# Editing an antibody Fv against ArdR

The target is ArdR, a bacterial antirestriction protein; the sequence used here may be one domain of it. The site combines a helical stretch rich in lysine and arginine with neighbouring loop and strand residues, several of them aromatic.

Target sequence: MDKIIKLNKLIKIAERWRKVNKEYEAGVVLIWGSKAYGWKDQLRDPHQERPGAIAVDAAGQVFEAQGGDDYNGAKCWIRMKDSGVVN

Starting Fv: VH: QVQLVQSGAEVKKPGASVKVSCKASGYTFTKYDMHWVRQAPGQRLEWMGDINPKKIYTGYNQKFKGRVTITRDTSASTAYMELSSLRSEDTAVYYCARDYYGVLGSWGQGTLVTVSS VL: DIVMTQSPLSLPVTPGEPASISCRSRQSLVLFGGVNYLAWYLQKPGQSPQLLIYKGTERFSGVPDRFSGSGSGTDFTLKISRVEAEDVGVYYCFQFAEEPDTFGGGTKLEIK

Structure prediction before any mutation:
């Protein structure tokens, strides 16, 4: 339950950002905490992001930057698994 | 052309629940989020929450913590807001409003809910 | 919650003269892209609110050009260059930068 609620909140944050910035129809929205802080044309360059940063693509898939540290950036993007489907 | 028609005024006793409906027309219901806002007499507007009618995920104002449930029926192009454990402070006009790029676009006519002993 | 403070509370105006309404947020309403997550609404007597200004400065479709929004970050202003009788009502600022979305306390514009 907590993980599904967290994923839905992240998707909602990204969708609201895209509604305001409607020229950005593809790529990923970057989120830290509960705030959209950036956008990339595709999921790439995890070392530019802090471990724990979130990326949400246009299809609503959620990724977390993992590994590394705040100085060197993250090592990879890991898809956060949808353990339940929210219609 | 967008129309949001809400259910009629209601009078409730404290502790009861109320469910307000908002029937949408003039657009594809599932393409736009629906927001709920209330206004107590002489008070500012207060955002209660919203729903994405296609994916059914919701956001709620924590002020209402657990008392508000927002739902929808896509076959009827209708959104619902249910407020439980009513108190006299919940006397207000309740509005639905269709999303406009993250804000409140077209509004329903409002539904007065009166909570009195 | 982001607290929104409006001034003045009441604004009596002579028809044909300008009006200015201030909105202040406790936190910056600017997110990535430099966009201000602020809107202005008018609630005319006996009516539902209507959107006037989107993203701080963009007039909504059908809103007369005598309405203009300005400001950035935490301080925003709605101006009416020449007030008309149909402009009476309560004006609200609204932030959508952070959930829950919040409104200002309102500014009642009246013809004196």
């Amino acid at each position: 339950m907590d993980k599904i609620i967290k994923l839905n909140k992240l998707i909602k944050i990204a969708e609201r950002w895209r509604k305001v910035n409607k020229e950005y129809e593809a790529g990923v929205v970057l989120i830290w905490g509960s705030k959209a802080y950036g956008w990339k044309d595709q999921l790439r360059d995890p070392h530019q992001e802090r471990p724990g940063a979130i990326a949400v693509d246009a299809a609503g898939q959620v990724f977390e930057a993992q590994g590394g540290d705040d100085y060197n950036g993250a090592k990879c993007w890991i898809r956060m698994k949808d353990s339940g489907v929210v219609n | 052309q967008v129309q949001l028609v809400q259910s009629g005024a209601e009078v409730k006793k404290p502790g009861a629940s109320v469910k307000v409906s908002c029937k949408a027309s003039g657009y594809t219901f599932t393409k736009y989020d629906m927001h709920w806002v209330r206004q107590a007499p002489g008070q500012r507007l207060e955002w209660m929450g919203d729903i994405n009618p296609k994916k059914i995920y919701t956001g709620y104002n924590q002020k209402f913590k657990g008392r508000v449930t927002i739902t929808r029926d896509t076959s009827a192009s209708t959104a619902y807001m249910e407020l439980s454990s009513l108190r006299s402070e919940d006397t207000a006009v309740y509005y639905c409003a269709r999303d406009y790029y993250g804000v409140l676009g077209s509004w329903g006519q409002g539904t007065l809910v009166t909570v009195s002993s | 919650d982001i607290v929104m403070t409006q001034s003045p509370l009441s604004l009596p105006v002579t028809p044909g003269e300008p009006a200015s309404i201030s909105c202040r947020s406790r936190q910056s309403l600017v997110l990535f892209g430099g966009v201000n997550y602020l809107a202005w609404y008018l609630q005319k007597p006996g009516q539902s609110p209507q959107l006037l200004i989107y993203k701080g400065t963009e007039r909504f479709s059908g809103v007369p050009d005598r309405f203009s929004g300005s400001g950035s970050g935490t301080d925003f202003t709605l101006k009416i260059s020449r007030v008309e009788a149909e402009d009476v009502g309560v004006y609200y600022c609204f932030q959508f930068a952070e959930e829950p979305d919040t409104f200002g306390g309102g500014t009642k514009l009246e013809i004196k």

All structures and binding outcomes here come from computational prediction, and none has been measured in an experiment.

Binder residues carry the prefix HC (heavy chain) or LC (light chain); unprefixed residues belong to the target. Numbering runs sequentially along each chain. Each step edits the reference, the best design so far, and its edits carry forward only if it becomes the new reference.

## Step 1: HC D50L and LC Y37D

Problem: HC D50 forms salt bridges with K12 and R16, while LC Y37 rests against V20 and hydrogen-bonds to N21. What do leucine and aspartate do in their places?

Solution: Predicted affinity decreases sharply, and no reliable pose emerges. Lost charge pairing, lost aromatic packing or both could be responsible.

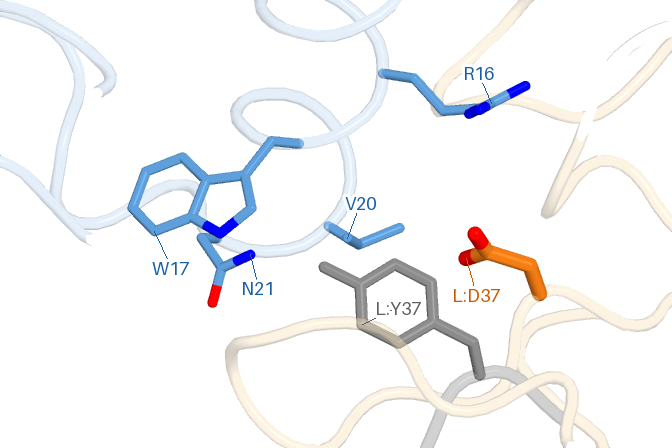
LC Y37D near R16, W17, V20 and N21, with the old side chain gray, the new one orange and target residues blue. Dashes in these pictures mark polar contacts in a single prediction; the discussion ignores those that don't recur across predictions.

## Step 2: HC D33N

Problem: HC D33, in CDR-H1, makes a salt bridge with K19. Does its charge matter?

Solution: The edit is predicted to be tolerated, without gain. Asparagine only grazes K19, and HC Y101 stops packing against that lysine. HC D99 also pairs with K19, which may cushion the loss.

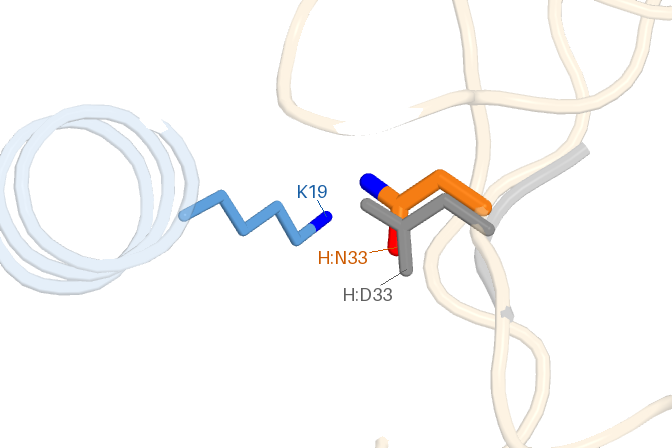
HC D33N beside K19.

## Step 3: HC D50F and HC Y57N

Problem: In CDR-H2, HC D50 pairs with K12 and R16, and HC Y57 lies against N8, I11 and E15. How do phenylalanine and asparagine fare?

Solution: The variant comes out far behind in the prediction and cannot be placed with confidence. As in step 1, removing an acid from a basic patch is a plausible cause, though neither step isolates it.

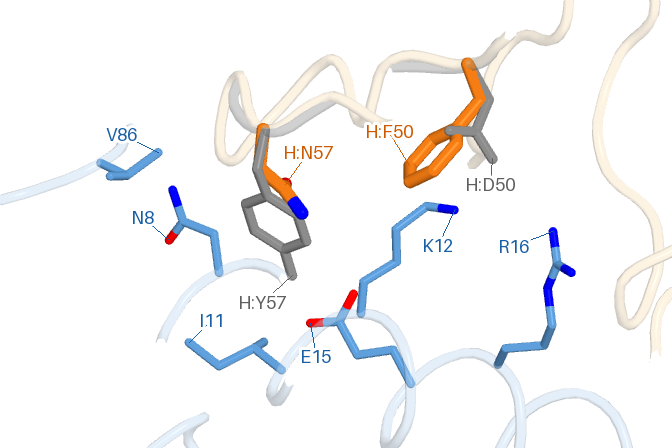
HC Y57N and HC D50F overlaid on the reference pose, near N8, I11, K12, E15 and R16.

## Step 4: HC Y57D

Problem: What if only HC Y57 changes, trading the ring that touches N8, I11 and E15 for an acid?

Solution: This is predicted to be damaging, and the pose becomes uncertain. A carboxylate probably sits poorly beside acidic E15 and nonpolar I11.

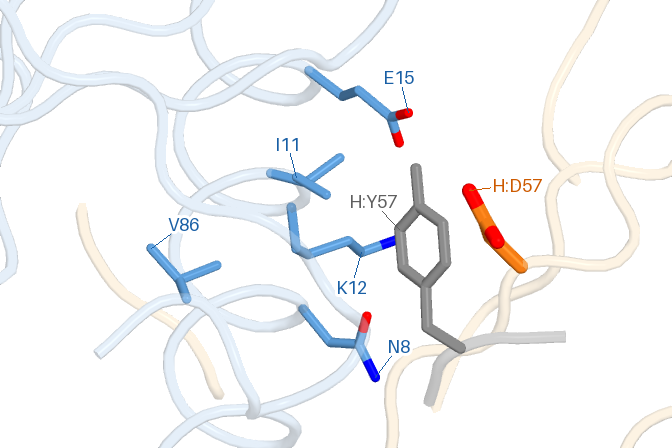
HC Y57D with N8, I11, K12 and E15.

## Step 5: HC Y101I

Problem: HC Y101, in CDR-H3, leans on K19 and K22. Can isoleucine stand in?

Solution: Predicted affinity is essentially unchanged. Isoleucine keeps only the K19 contact, and LC F96 loses its packing against V20, suggesting that the tyrosine ring is dispensable.

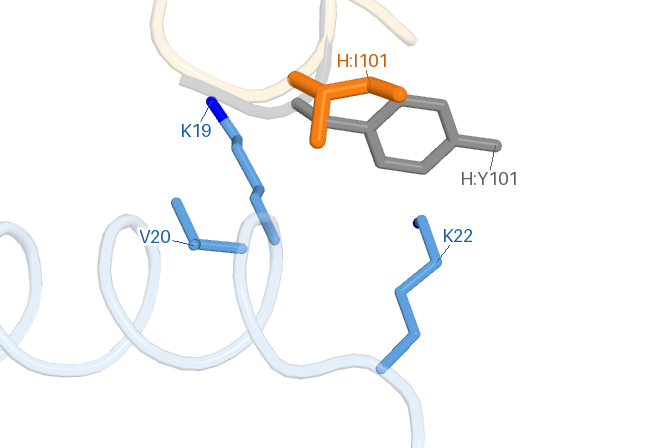
HC Y101I with K19, V20 and K22.

## Step 6: HC Y101W and LC F32W

Problem: HC Y101 touches K19 and K22. LC F32, in CDR-L1, packs against target W17, Y37 and G38 and makes a backbone hydrogen bond with W17. What do larger rings do?

Solution: The pair comes out behind in the prediction. HC W101 touches only K22, while LC W32 adds Y24 and W39 but lacks the hydrogen bond. The bulkier ring may shift the light-chain loop, although either edit could carry the cost.

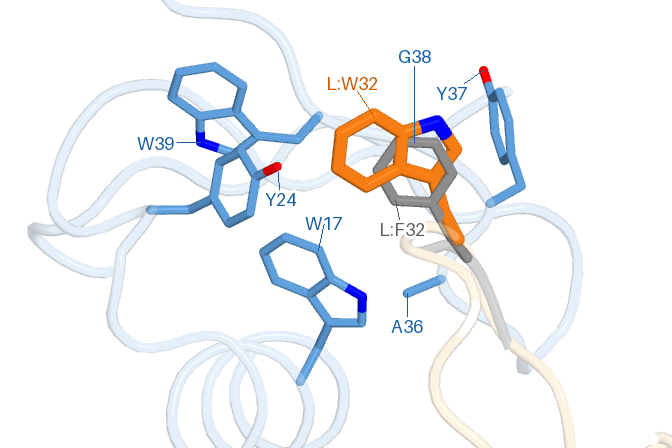
LC F32W among target W17, Y24, Y37, G38 and W39.

## Step 7: HC G59Q and LC V30G

Problem: HC G59 just brushes K12, and LC V30 has no lasting target contact. What follows from adding one side chain and removing the other?

Solution: Predicted affinity decreases. With no dependable pose, contacts cannot explain why; one possibility is that glycine loosens CDR-L1.

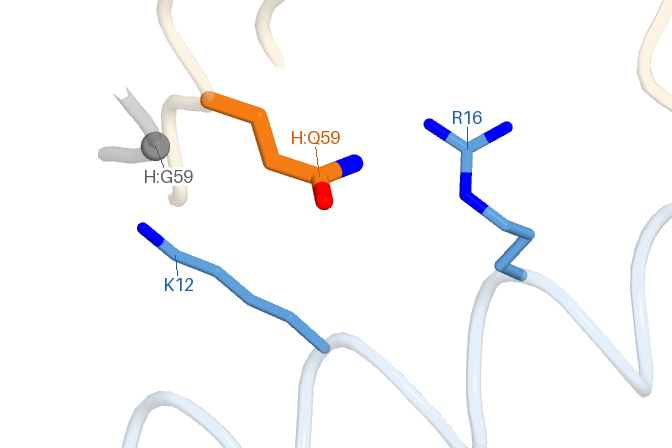
HC G59Q near K12 and R16.

## Step 8: HC Y57V and HC Y101Q

Problem: HC Y57 covers N8, I11 and E15, and HC Y101 meets K19 and K22. Can valine and glutamine replace them?

Solution: The variant draws level with the reference in the prediction. HC V57 packs against K12, HC Q101 skims K19 and V20, and LC K55 gains a hydrogen bond to the V20 backbone. Neither ring appears essential here.

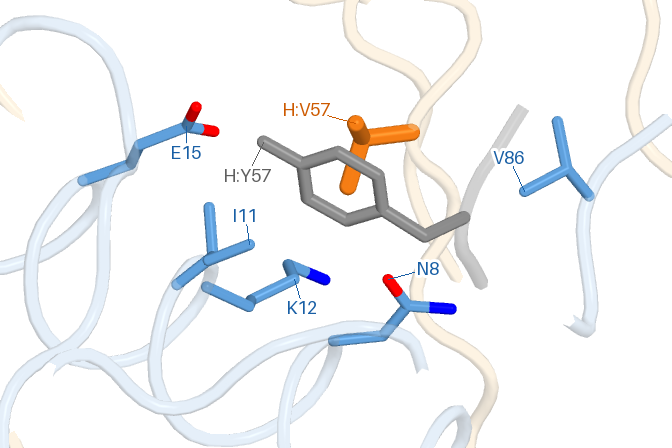
HC Y57V with N8, I11, K12 and E15.

## Step 9: HC G59W and LC G33P

Problem: HC G59 scarcely reaches K12, and LC G33 makes no stable contact. What happens when these glycines become tryptophan and proline?

Solution: The pair is predicted to be advantageous, and this design becomes the reference. HC W59 lies across K12, E15 and R16, and LC P33 meets Y24. HC D50 switches a salt bridge from K12 to K19, LC K55 hydrogen-bonds to the V20 backbone, HC Y57 leaves N8, and HC Y101 leaves K19.

The indole probably covers the aliphatic stems of the charged helix residues, while proline may stiffen CDR-L1. Neither edit can be credited alone.

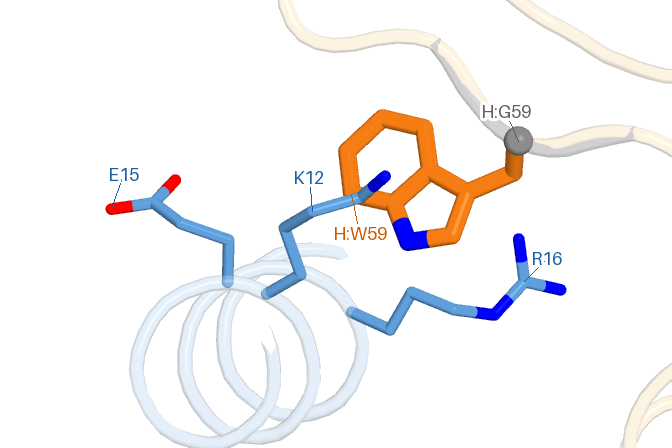
HC G59W against K12, E15 and R16, with the earlier binder overlaid on the variant's pose.

## Step 10: HC Y57S and HC D99S

Problem: HC Y57 now only grazes I11, K12 and E15, while HC D99, in CDR-H3, packs against K19 and pairs with its charge. How do two serines fare?

Solution: They are predicted to be severely damaging, leaving no trustworthy pose. Since HC Y57 is replaceable in step 8, losing HC D99 is the likelier cause, though it is not tested alone.

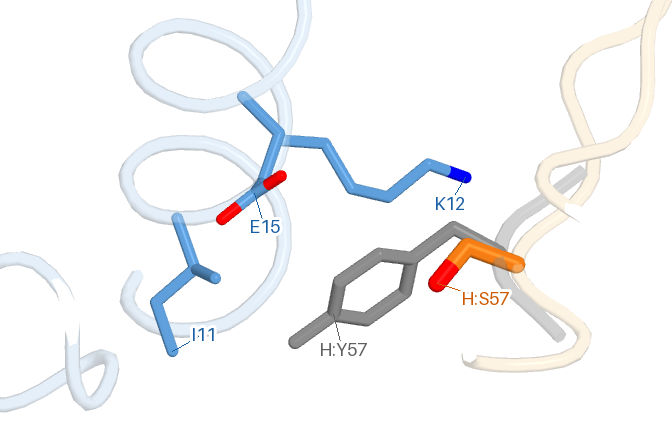
HC Y57S overlaid on the reference pose, beside I11, K12 and E15.

## Step 11: HC G102M and LC F32L

Problem: HC G102 lightly touches K19 and V20. LC F32 sits against target W17, Y37, G38 and W39, with its backbone hydrogen bond to W17. What do methionine and leucine change?

Solution: Predicted affinity decreases steeply, and the binder's placement is uncertain. Methionine may crowd the helix, or leucine may fit the aromatic patch less well than a flat ring.

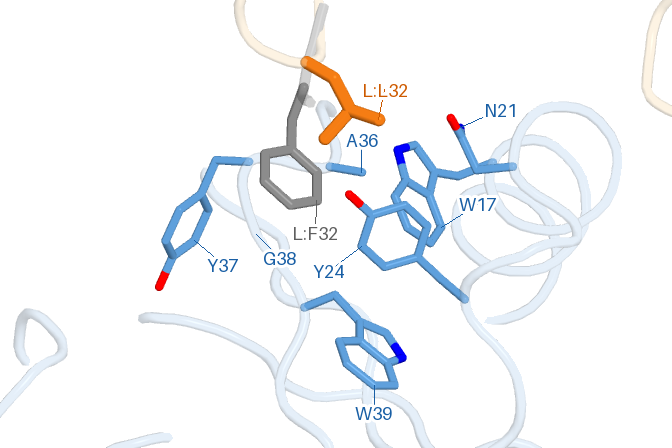
LC F32L overlaid on the reference pose, among target W17, Y24, Y37 and W39.

## Step 12: LC G56A

Problem: LC G56, in CDR-L2, has no consistent contact with ArdR. Does an added methyl group register?

Solution: Predicted affinity holds steady. Alanine makes no consistent contact either, and LC K55 loses its hydrogen bond to the V20 backbone, which suggests that bond contributes little.

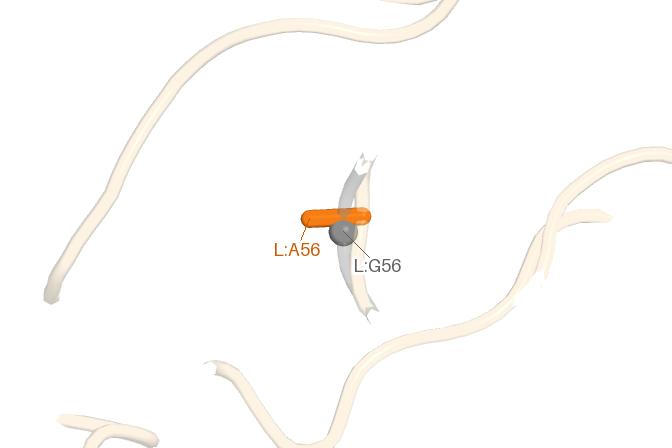
LC G56A, with no target residue near enough to draw.

## Step 13: HC Y101D and LC F32I

Problem: HC Y101 rests on K22, and LC F32 occupies the aromatic patch around W17. Can aspartate and isoleucine take over?

Solution: The design comes out far behind in the prediction, without a reliable pose. HC Y101 accepts other residues in steps 5 and 8, so suspicion falls on the branched isoleucine, but the new acid may contribute.

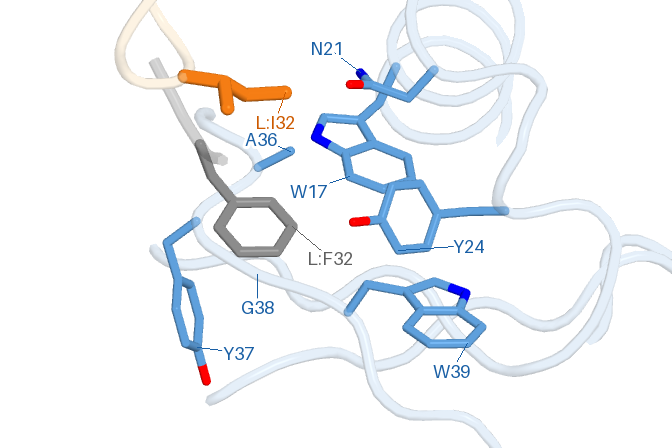
LC F32I with target W17, Y24, Y37 and W39.

## Step 14: LC Y37M

Problem: LC Y37, in CDR-L1, packs against V20 and hydrogen-bonds to N21. What does methionine do here?

Solution: This single edit is predicted to be highly damaging. Methionine still touches V20 but loses the N21 bond, and LC F32 loses its W17 hydrogen bond and its packing against target Y37 and G38. New contacts from HC Y32 to K22, HC D50 to K12 and HC K55 to the A58 backbone do not compensate. The tyrosine likely helps seat the whole loop.

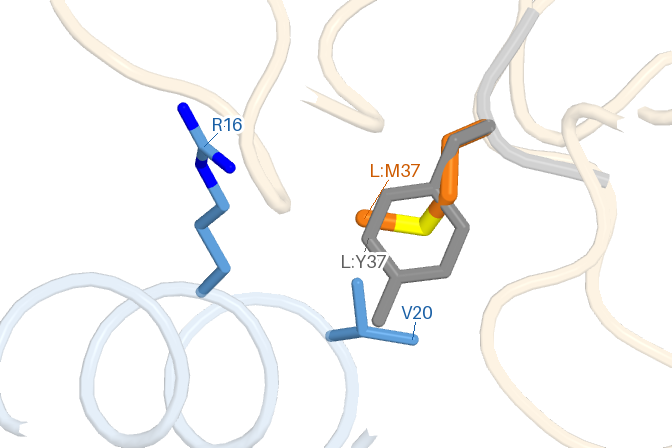
LC Y37M near R16 and V20, with the reference overlaid on the variant's pose.

## Step 15: LC A97Y

Problem: LC A97, in CDR-L3, has no persistent target contact. What does a much larger tyrosine do?

Solution: Predicted affinity increases greatly, making this the new reference. LC Y97 packs against K35 and forms a backbone hydrogen bond with it. The ring probably lies along the lysine's long stem, giving the loop a foothold on the strand.

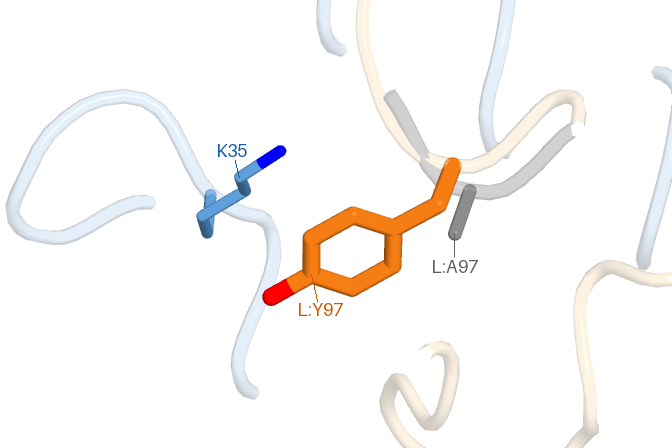
LC A97Y beside K35.

## The design with HC G59W, LC G33P and LC A97Y

The best design carries these three edits. It comes out far ahead of the start in the prediction, with a confidently modelled interface.

Final Fv: VH: QVQLVQSGAEVKKPGASVKVSCKASGYTFTKYDMHWVRQAPGQRLEWMGDINPKKIYTWYNQKFKGRVTITRDTSASTAYMELSSLRSEDTAVYYCARDYYGVLGSWGQGTLVTVSS VL: DIVMTQSPLSLPVTPGEPASISCRSRQSLVLFPGVNYLAWYLQKPGQSPQLLIYKGTERFSGVPDRFSGSGSGTDFTLKISRVEAEDVGVYYCFQFYEEPDTFGGGTKLEIK

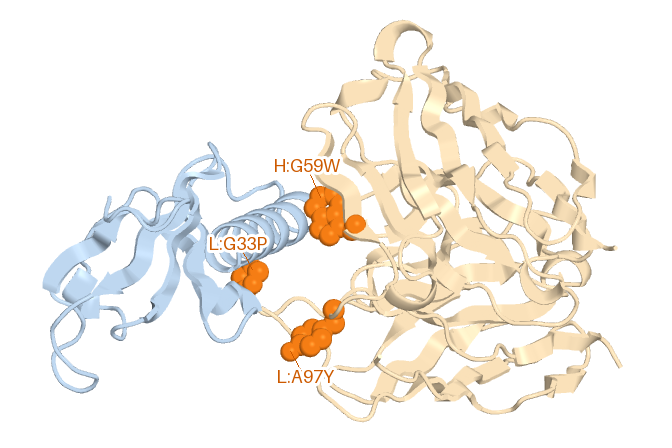
The whole final complex, with the target pale blue, the binder pale orange and side chains that differ from the start as orange spheres.

## What ArdR wants from a binder

Along the helix, the predictions favor complementary charges: acids at HC D50, HC D99, LC E99 and LC D101 facing R16 and K19, and HC K55 opposite E15. They also favor a broad ring at HC W59 together with LC P33 against Y24, a benefit seen only as a pair.

In the light chain, they favor tyrosine at LC Y37, spanning V20 and N21, and at LC Y97, against K35; single edits support both. Phenylalanine looks best at LC F32 on the aromatic patch, although every replacement comes with a second edit.

HC D33, HC Y101 and LC G56 allow some variation. The predictions argue against an acid in place of HC Y57, against replacing LC Y37 and, less certainly, against removing the charge of HC D50 or HC D99.